# A nanobody against dTDP-4-dehydrorhamnose reductase

An isoleucine on a helix of dTDP-4-dehydrorhamnose reductase from Flavobacteriales is ringed by four side chains of the starting nanobody. Elsewhere, the nanobody's CDR3 loop meets a hydrophobic pocket bordered by charged residues. All structures here are predicted, and every verdict on binding is computed from them rather than measured.

Target: MIRVLIFGGSSSIGTAIFKELNPFYDLHATYYKQIRFSSNKRYLYYDLKDDPVFILNKLNPDIIISGLKGNFNLQVKYYDKIIKYCEAFNSKLMFISSSSVFDSFVNFPSYEEDKTFSQSIYGRFNIHIENKLFRMKSSNWTINRSAMIFSSKSKRIDQIKESIINLSPIEIFPNLIININSENLLAKHLHYMISRNLNGIFHHGSKDLINHEELIKIIIEKLNLRAVKFKYVYTTNNNRYISLLSNKNSFPKHLNFTFDSILEKID

Starting nanobody: QVQLQESGGGLVQAGGSLRLSCAASGSNFDDLELGWYRQAPGKQRELVAVIEDENTFIADSVKGRFTISRDNAKNTVYLQMDSLRPEDTAVYYCNAKDRDNFGVQYWGQGTQVTVSS

The predicted pose of the binder on its target:
Amino acid sequence: MIRVLIFGGSSSIGTAIFKELNPFYDLHATYYKQIRFSSNKRYLYYDLKDDPVFILNKLNPDIIISGLKGNFNLQVKYYDKIIKYCEAFNSKLMFISSSSVFDSFVNFPSYEEDKTFSQSIYGRFNIHIENKLFRMKSSNWTINRSAMIFSSKSKRIDQIKESIINLSPIEIFPNLIININSENLLAKHLHYMISRNLNGIFHHGSKDLINHEELIKIIIEKLNLRAVKFKYVYTTNNNRYISLLSNKNSFPKHLNFTFDSILEKID
Amino acid sequence: QVQLQESGGGLVQAGGSLRLSCAASGSNFDDLELGWYRQAPGKQRELVAVIEDENTFIADSVKGRFTISRDNAKNTVYLQMDSLRPEDTAVYYCNAKDRDNFGVQYWGQGTQVTVSS
């Protein structure tokens, strides 16, 4: 049976992946400060300050899914150890990257083959890890860049609700075009990639694009929110994209989704 | 939105020190990526240092000489510049980015640092 280990398993993305994969694989995960996971025998404590080799030697995972948060310098040391393990034991690292690896002021959607560039420390960190993976044997890695996560539990939905409670205006970016994802749909994509032994760079998000103004207004309507104030923020004269599309189209039709399918589930 | 006010620039002898400060107002300071960029005459603006939460980056050209820090209680980010060299002469700009604000950046007005030999 294939053994899968999730580093960062207590996060919203990590728990969605755990739920999706648990029925099908010998699945293990890590947690850090969320002690409610300590009673689950599939969850192991892991502090990013610690050497991950002890966990790797104990579990001997065939696949490692990594979506850790925390200090970037500690994460670099952690990834160096994970990479070394994967090379030595012919295991696969599935790295959870981000749309932040692309410039936020481009005039086209970004595809897997497009050049990465970021002005943020977070984006540059993700680019740095991606570059380490490019030096590995291609069968040892995937890079999984997700479009922005919108779900009932997502930070962005929480921020909208907080703005309304605080009587603060919600910012609208009328020239911004994005696509979106959810934790559950990302997990289903990763499941398919494991089952098909896929490798390389993958963009995960809705197949269609939406203007930010339209997106926010649909969310406001879905949440049945009233007396909402908007602040319009124009950053450019032309449309700009924070959008991840794919030329690979490696997923079956039932895993290709629209932004409507995500927005329908927001409550 | 975020407003940024720099202070602490000036004229200093080579080998000396300066501490730049940048006060931020109008946003949730704790969630910002804060940084220092510099622009020498005739050159492009370049990254010097950034801090987000506990994560820092220092440019190779100043590593070991410059330190970035933040004081969340005062909504202020600092650049401690030690062992200054004439090539550090530039206008230094405070910068803020909010990860959730779709790549929008906020800039201070800049403060001149001049290092004489």
């Amino acid at each position: 049976m294939i053994r899968v280990l999730i580093f960062g398993g207590s996060s919203s993305i990590g728990t969605a992946i755990f739920k999706e994969l648990n029925p099908f694989y010998d699945l293990h995960a890590t947690y850090y400060k969320q002690i409610r996971f300590s009673s689950n025998k599939r969850y192991l404590y892991y502090d990013l300050k610690d050497d991950p080799v002890f966990i790797l030697n104990k579990l001997n995972p065939d696949i490692i899914i990594s979506g850790l948060k925390g200090n970037f310098n500690l994460q670099v040391k952690y990834y160096d150890k994970i990479i070394k393990y994967c090379e030595a034991f012919n295991s696969k690292l599935m790295f959870i990257s981000s749309s932040s690896v692309f410039d936020s002021f481009v005039n086209f959607p970004s595809y897997e083959e497009d050049k990465t560039f970021s002005q943020s420390i977070y984006g540059r960190f993700n680019i740095h890890i991606e570059n380490k993976l490019f030096r590995m044997k291609s069968s040892n890695w995937t890079i999984n860049r997700s479009a922005m996560i919108f779900s009932s539990k997502s930070k962005r939905i929480d921020q909208i609700k907080e703005s309304i409670i605080n009587l603060s205006p919600i910012e609208i970016f009328p020239n911004l075009i994005i696509n979106i994802n959810s934790e559950n749909l990302l997990a289903k994509h990763l499941h398919y990639m494991i089952s098909r032994n896929l490798n390389g760079i993958f963009h995960h998000g809705s197949k269609d694009l939406i203007n930010h103004e339209e997106l926010i207004k649909i969310i406001i309507e879905k949440l049945n929110l009233r007396a909402v104030k908007f602040k319009y923020v124009y950053t450019t004269n032309n449309n700009r994209y924070i959008s991840l599309l794919s030329n690979k189209n490696s997923f079956p039709k039932h895993l290709n989704f629209t932004f409507d399918s995500i927005l329908e589930k927001i409550d | 939105q975020v407003q940024l006010q720099e202070s602490g620039g000036g004229l200093v002898q080579a080998g000396g020190s300066l501490r730049l400060s940048c006060a931020a107002s109008g946003s949730n300071f704790d969630d910002l990526e804060l940084g220092w960029y510099r622009q020498a005459p005739g050159k492009q603006r370049e990254l010097v240092a950034v801090i987000e939460d506990e994560n820092t980056f220092i440019a190779d050209s100043v590593k070991g000489r410059f330190t970035i820090s933040r004081d969340n209680a005062k909504n202020t980010v600092y650049l401690q510049m030690d062992s200054l060299r004439p090539e550090d002469t530039a206008v230094y700009y405070c910068n803020a980015k909010d990860r959730d604000n779709f790549g929008v950046q906020y800039w201070g007005q800049g403060t001149q640092v001049t290092v004489s030999s």

Numbering is sequential along each chain, with no antibody scheme applied. Each mutant is made from the baseline, the best design so far.

## R99E

Arg99 in the binder's CDR3 rests against target Tyr122, and R99E reverses its charge. Mutant and baseline are predicted to bind about equally well. Glu99 trades the tyrosine for packing and a hydrogen bond with target Ser120, which may compensate. Arg99 stays.

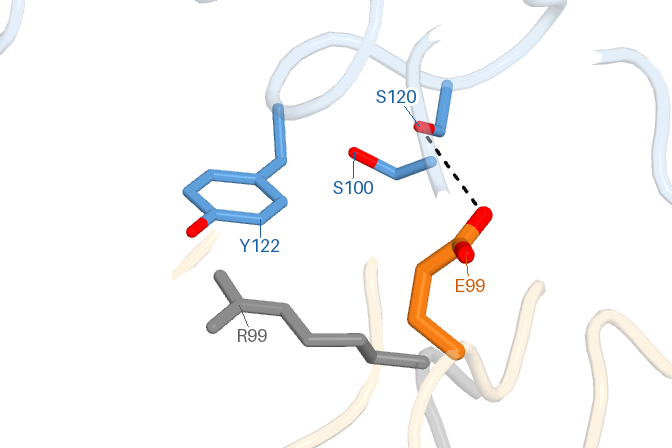
R99E near target Ser120 and Tyr122, with the old side chain gray, the new one orange and target residues blue. Dashes in these pictures mark polar contacts in a single prediction; some don't hold up in repeat predictions, and the text doesn't count them.

## F57E and F102W

Binder Phe57, in CDR2, touches the target's ringed isoleucine, Ile121. Binder Phe102, in CDR3, sits in the pocket among target Met148, Arg156, Phe173, Leu176, His212 and Ile242. With F57E and F102W installed, the nanobody is predicted to be a superior binder.

Glu57 still touches Ile121 and adds a salt bridge to target Arg124. The larger Trp102 reaches target Phe150 and Ile178 and hydrogen-bonds to His212. Either charge pairing or a fuller pocket could explain the gain, and both mutations enter the baseline.

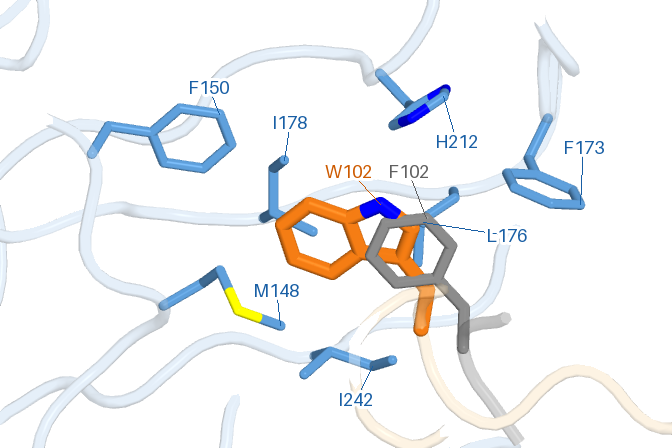
F102W among target Met148, Phe150, Phe173, Leu176, Ile178, His212 and Ile242.

## E33L

Glu33 in the binder's CDR1 lies against target Ser120 and Ile121 and hydrogen-bonds to the Ile121 backbone. E33L amounts to a large predicted setback. The mutant cannot be placed reliably on the target, perhaps because leucine cannot accept that hydrogen bond. Glu33 stays.

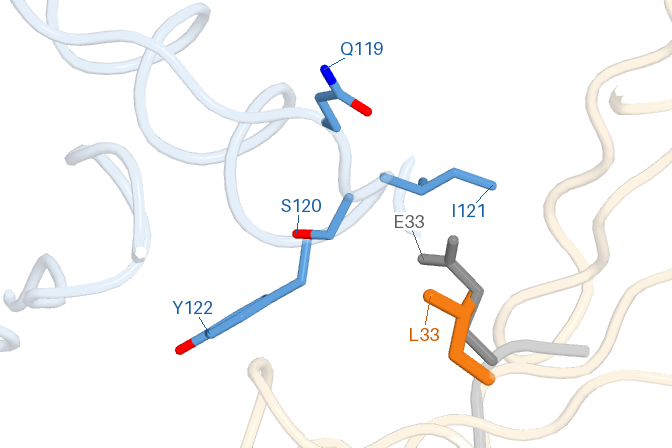
E33L beside target Gln119, Ser120, Ile121 and Tyr122.

## V50L and Q105G

Binder Val50, in CDR2, touches target Ile121, while Gln105 in CDR3 hydrogen-bonds to target Gln119. V50L and Q105G together are expected to leave the nanobody binding less tightly.

Leu50 still meets Ile121, but binder Glu33 no longer packs there, and Gly105 has no lasting contact. Crowding, the missing hydrogen bond or a more flexible loop could be responsible. Neither mutation is kept.

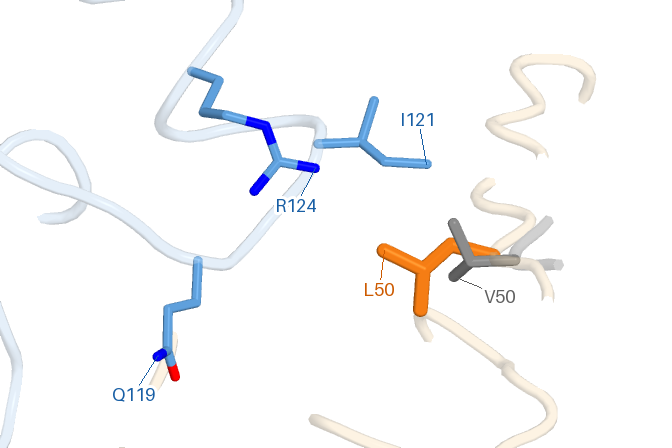
V50L near target Gln119, Ile121 and Arg124.

## R99K

R99K preserves the positive charge of binder Arg99, which leans on target Tyr122. There is reason to expect binding that is neither stronger nor weaker. Lys99 touches the same tyrosine, and with glutamate also tolerated, charge here seems to matter little. The baseline is unchanged.

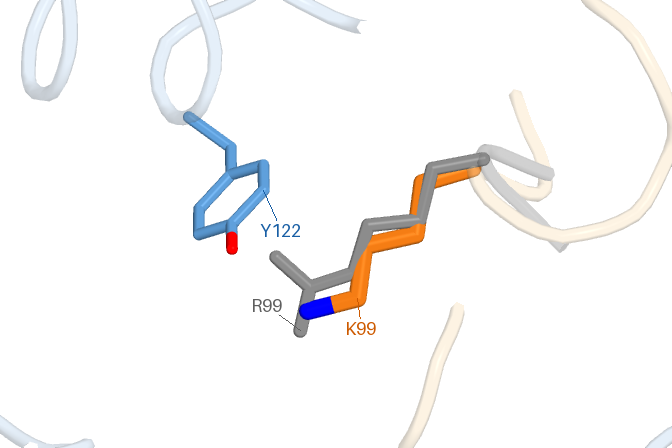
R99K beside target Tyr122.

## D100N

Binder Asp100, in CDR3, forms a salt bridge with target Lys155, and its backbone hydrogen-bonds to target Arg156. With D100N, predicted binding improves.

The neutral Asn100 simply packs against Lys155, but neighboring contacts shift. Binder Asp98 gains a hydrogen bond to target Gln159, while binder Asn101 and Trp102 gain packing on target Arg156 and Leu215, respectively. Several other hydrogen bonds disappear, so the contacts do not clearly explain the gain. D100N joins the baseline.

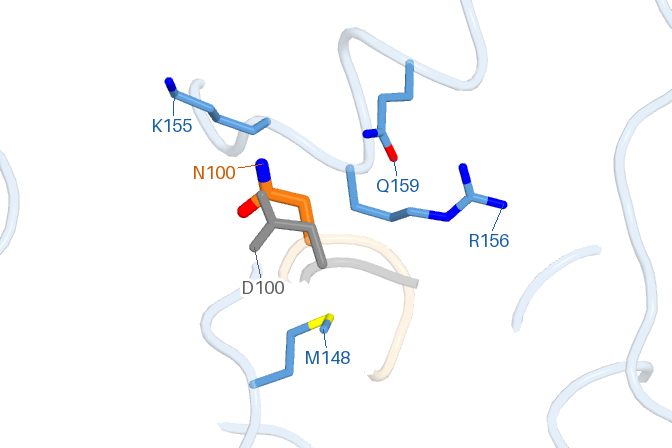
D100N near target Met148, Lys155, Arg156 and Gln159.

## D98W

D98W puts a bulky ring in place of binder Asp98, the CDR3 residue now hydrogen-bonded to target Gln159. Against the baseline, the mutant is predicted to bind more weakly. Trp98 only grazes target Arg156, Gln159 and Glu171, and binder Asn101 loses its hold on Arg156. This polar patch probably offers the ring little to pack into. Asp98 stays.

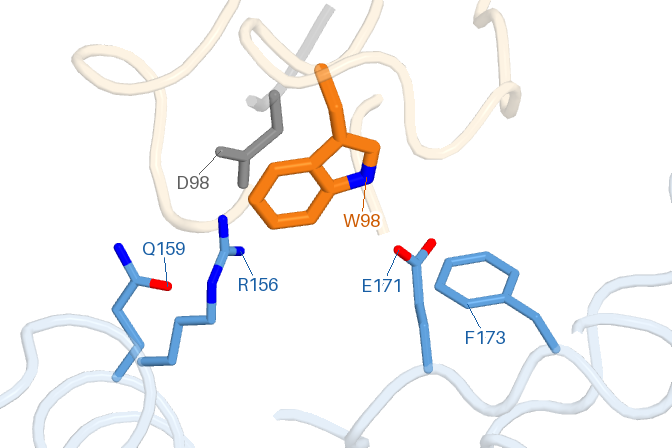
D98W near target Arg156, Gln159, Glu171 and Phe173.

## N101K

Binder Asn101, in CDR3, touches and hydrogen-bonds to target Arg156. With N101K in place, the modelled nanobody is a better binder.

Lys101 lies against target Glu171 and Phe173 and forms a salt bridge with the glutamate. Lysine plausibly suits this spot because its hydrocarbon stem can cover an aromatic ring while its tip reaches the acid. N101K is carried forward.

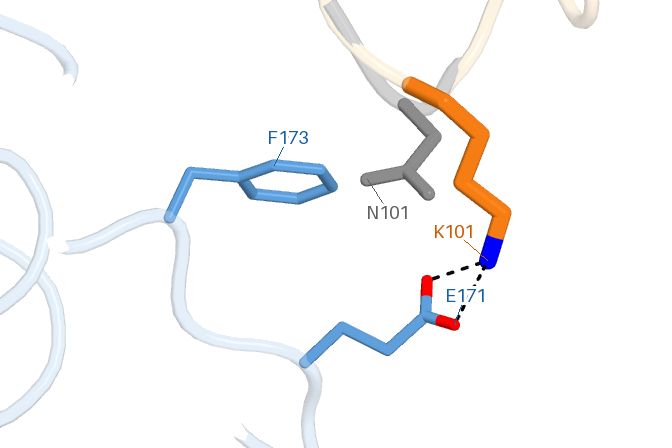
N101K beside target Glu171 and Phe173, with the old binder laid onto the new pose.

## E33M

E33M places a flexible, uncharged chain where binder Glu33 touches target Ser120 and bonds to the Ile121 backbone. The computed result is a severe setback. No dependable binding pose emerges, suggesting that length and flexibility cannot replace the carboxylate. The mutation is dropped.

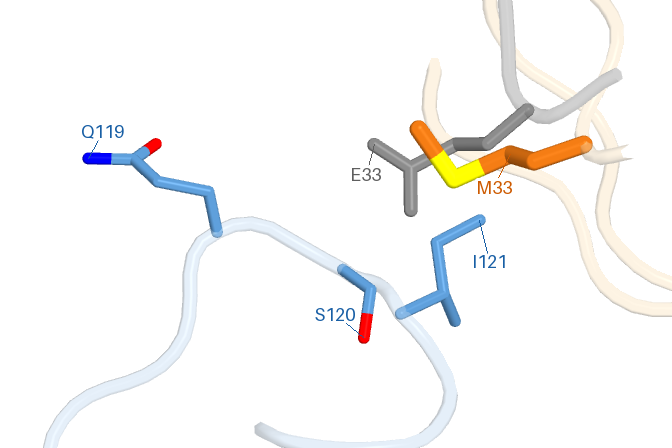
E33M beside target Gln119, Ser120 and Ile121.

## E33V

E33V sets a short, branched side chain where binder Glu33 meets target Ser120 and Ile121. It is expected to leave the nanobody binding far less tightly. The complex is again too uncertain to read, and valine likewise lacks a hydrogen-bond acceptor in its side chain. The baseline stands.

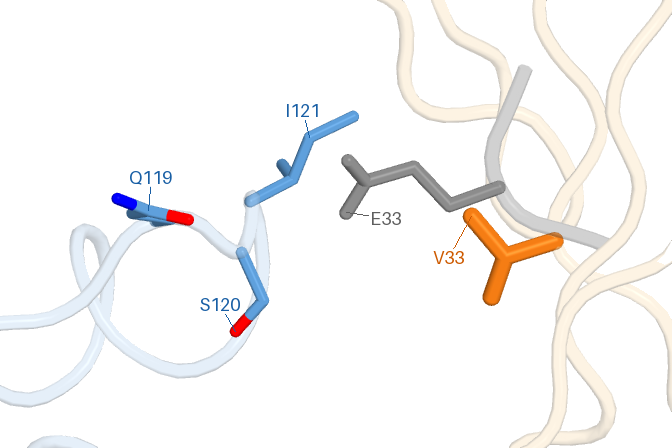
E33V near target Gln119, Ser120 and Ile121.

## K101D

K101D reverses the charge of binder Lys101, which pairs with target Glu171 and covers Phe173. There is reason to expect much weaker binding. Asp101 loses both partners and only brushes target Met148. It is probably too short for the packing and unfavorably charged for Glu171. Lys101 stays.

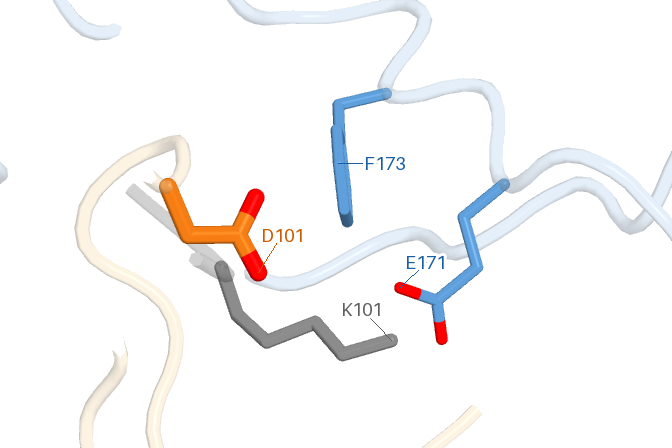
K101D beside target Glu171 and Phe173.

## E52L and K101N

Binder Glu52, in CDR2, touches target Ile121, and binder Lys101 engages target Glu171 and Phe173. With E52L and K101N, predicted binding weakens sharply.

Leu52 spreads over target Phe72, Ile121 and Tyr122, while Asn101 gives up the salt bridge and bonds through its backbone to target Ser104. Undoing N101K probably contributes, but the effect of E52L cannot be separated. Both are discarded.

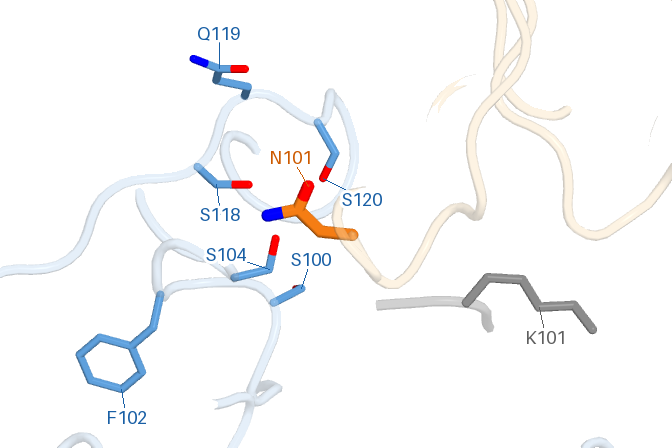
K101N near target Ser104, Gln119 and Ser120, with the old binder laid onto the new pose.

## D31G and G103T

Binder Asp31, in CDR1, skims target Lys155, and Gly103 in CDR3 skims target Ser104 and Phe105. The mutant carrying D31G and G103T is predicted to bind more weakly than the baseline.

Gly31 makes no stable contact, Thr103 scarcely reaches target Ser104 and Ser120, and binder Asn100 loses a hydrogen bond to target Gln159. Adding or removing glycine can reshape a loop, so either mutation may be at fault. Neither is retained.

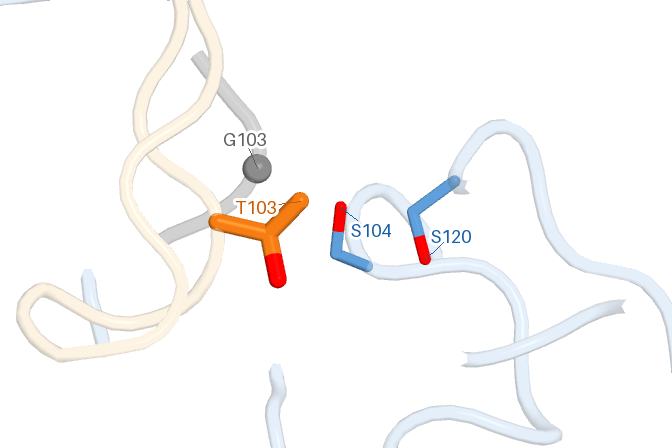
G103T near target Ser104 and Ser120.

## G103I

G103I alone enlarges binder Gly103, which lightly touches target Ser104 and Phe105. With it installed, the nanobody is predicted to be an inferior binder. Ile103 packs against Ser104, but binder Asn100 loses its hydrogen bonds to target Arg156 and Gln159. A branched side chain may distort this part of CDR3. Gly103 stays.

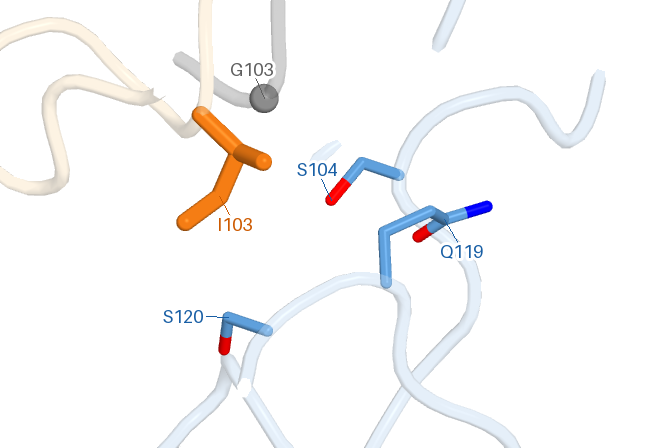
G103I near target Ser104, Gln119 and Ser120.

## E54L

Binder Glu54, in CDR2, rests on Asn71 in a target loop and hydrogen-bonds to its backbone. E54L is a major setback in the prediction. Leu54 hardly reaches Asn71, and the lost hydrogen bond is a likely cause. Glu54 is retained.

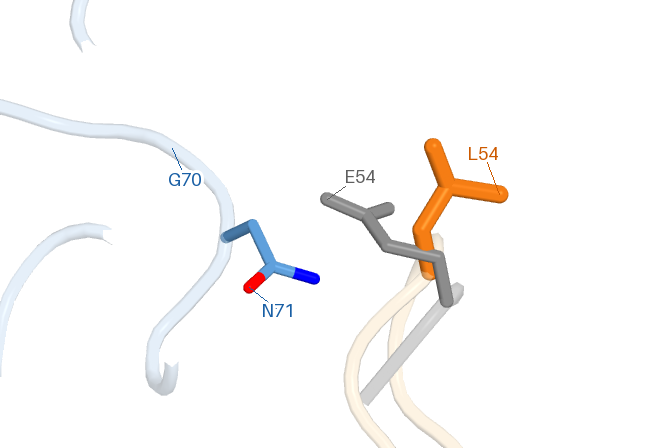
E54L beside target Gly70 and Asn71.

## E33G

E33G removes the side chain with which binder Glu33 holds target Ser120 and Ile121. With this mutation, modelled binding weakens greatly. No trustworthy pose is found. Since glycine adds no bulk, loss of the glutamate's interactions explains the results at this position better than crowding does. Glu33 stays.

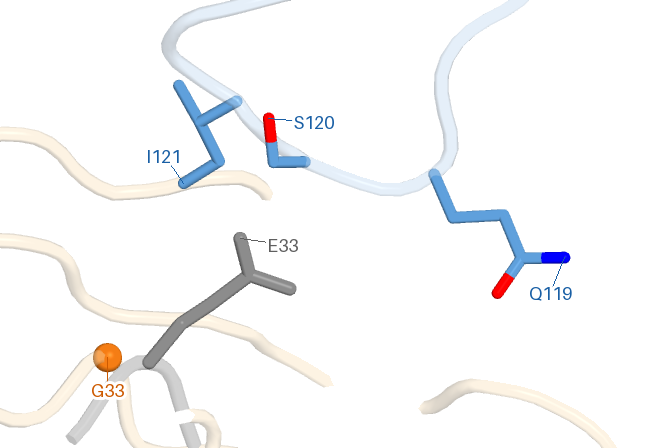
E33G near target Gln119, Ser120 and Ile121.

## What the target wants

The best design carries F57E, D100N, N101K and F102W. Its interface is modelled with confidence, and it is predicted to bind far better than the starting nanobody.

Final nanobody: QVQLQESGGGLVQAGGSLRLSCAASGSNFDDLELGWYRQAPGKQRELVAVIEDENTEIADSVKGRFTISRDNAKNTVYLQMDSLRPEDTAVYYCNAKDRNKWGVQYWGQGTQVTVSS

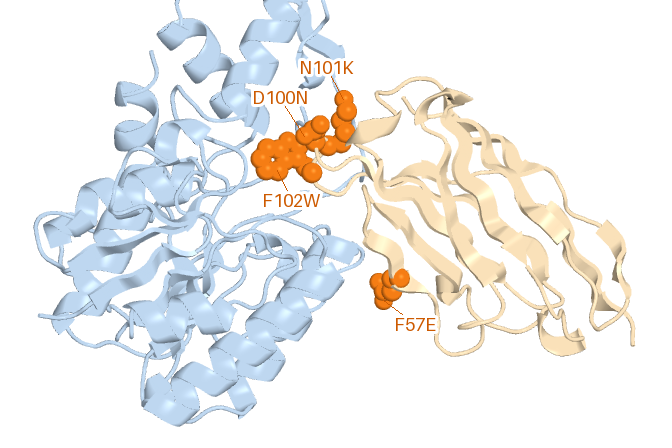
The final complex, with the target pale blue, the binder pale orange and the side chains that differ from the start as orange spheres.

The predictions favor glutamates at binder positions 33 and 54, where they accept hydrogen bonds from the target backbone at Ile121 and Asn71. In CDR3 they favor neutral asparagine over aspartate at 100, and a long, positive lysine at 101 against target Glu171 and Phe173. Binder Trp102 in the hydrophobic pocket and Glu57 opposite target Arg124 are favored as a pair, with their separate contributions unknown. Binder position 99 tolerates either charge.

They disfavor nonpolar replacements for binder Glu33 or Glu54, an acid at 101, a bulky ring at 98 and branched side chains in place of Gly103. Added hydrophobic bulk appears to suit the pocket, whereas exposed target backbone calls for a polar partner.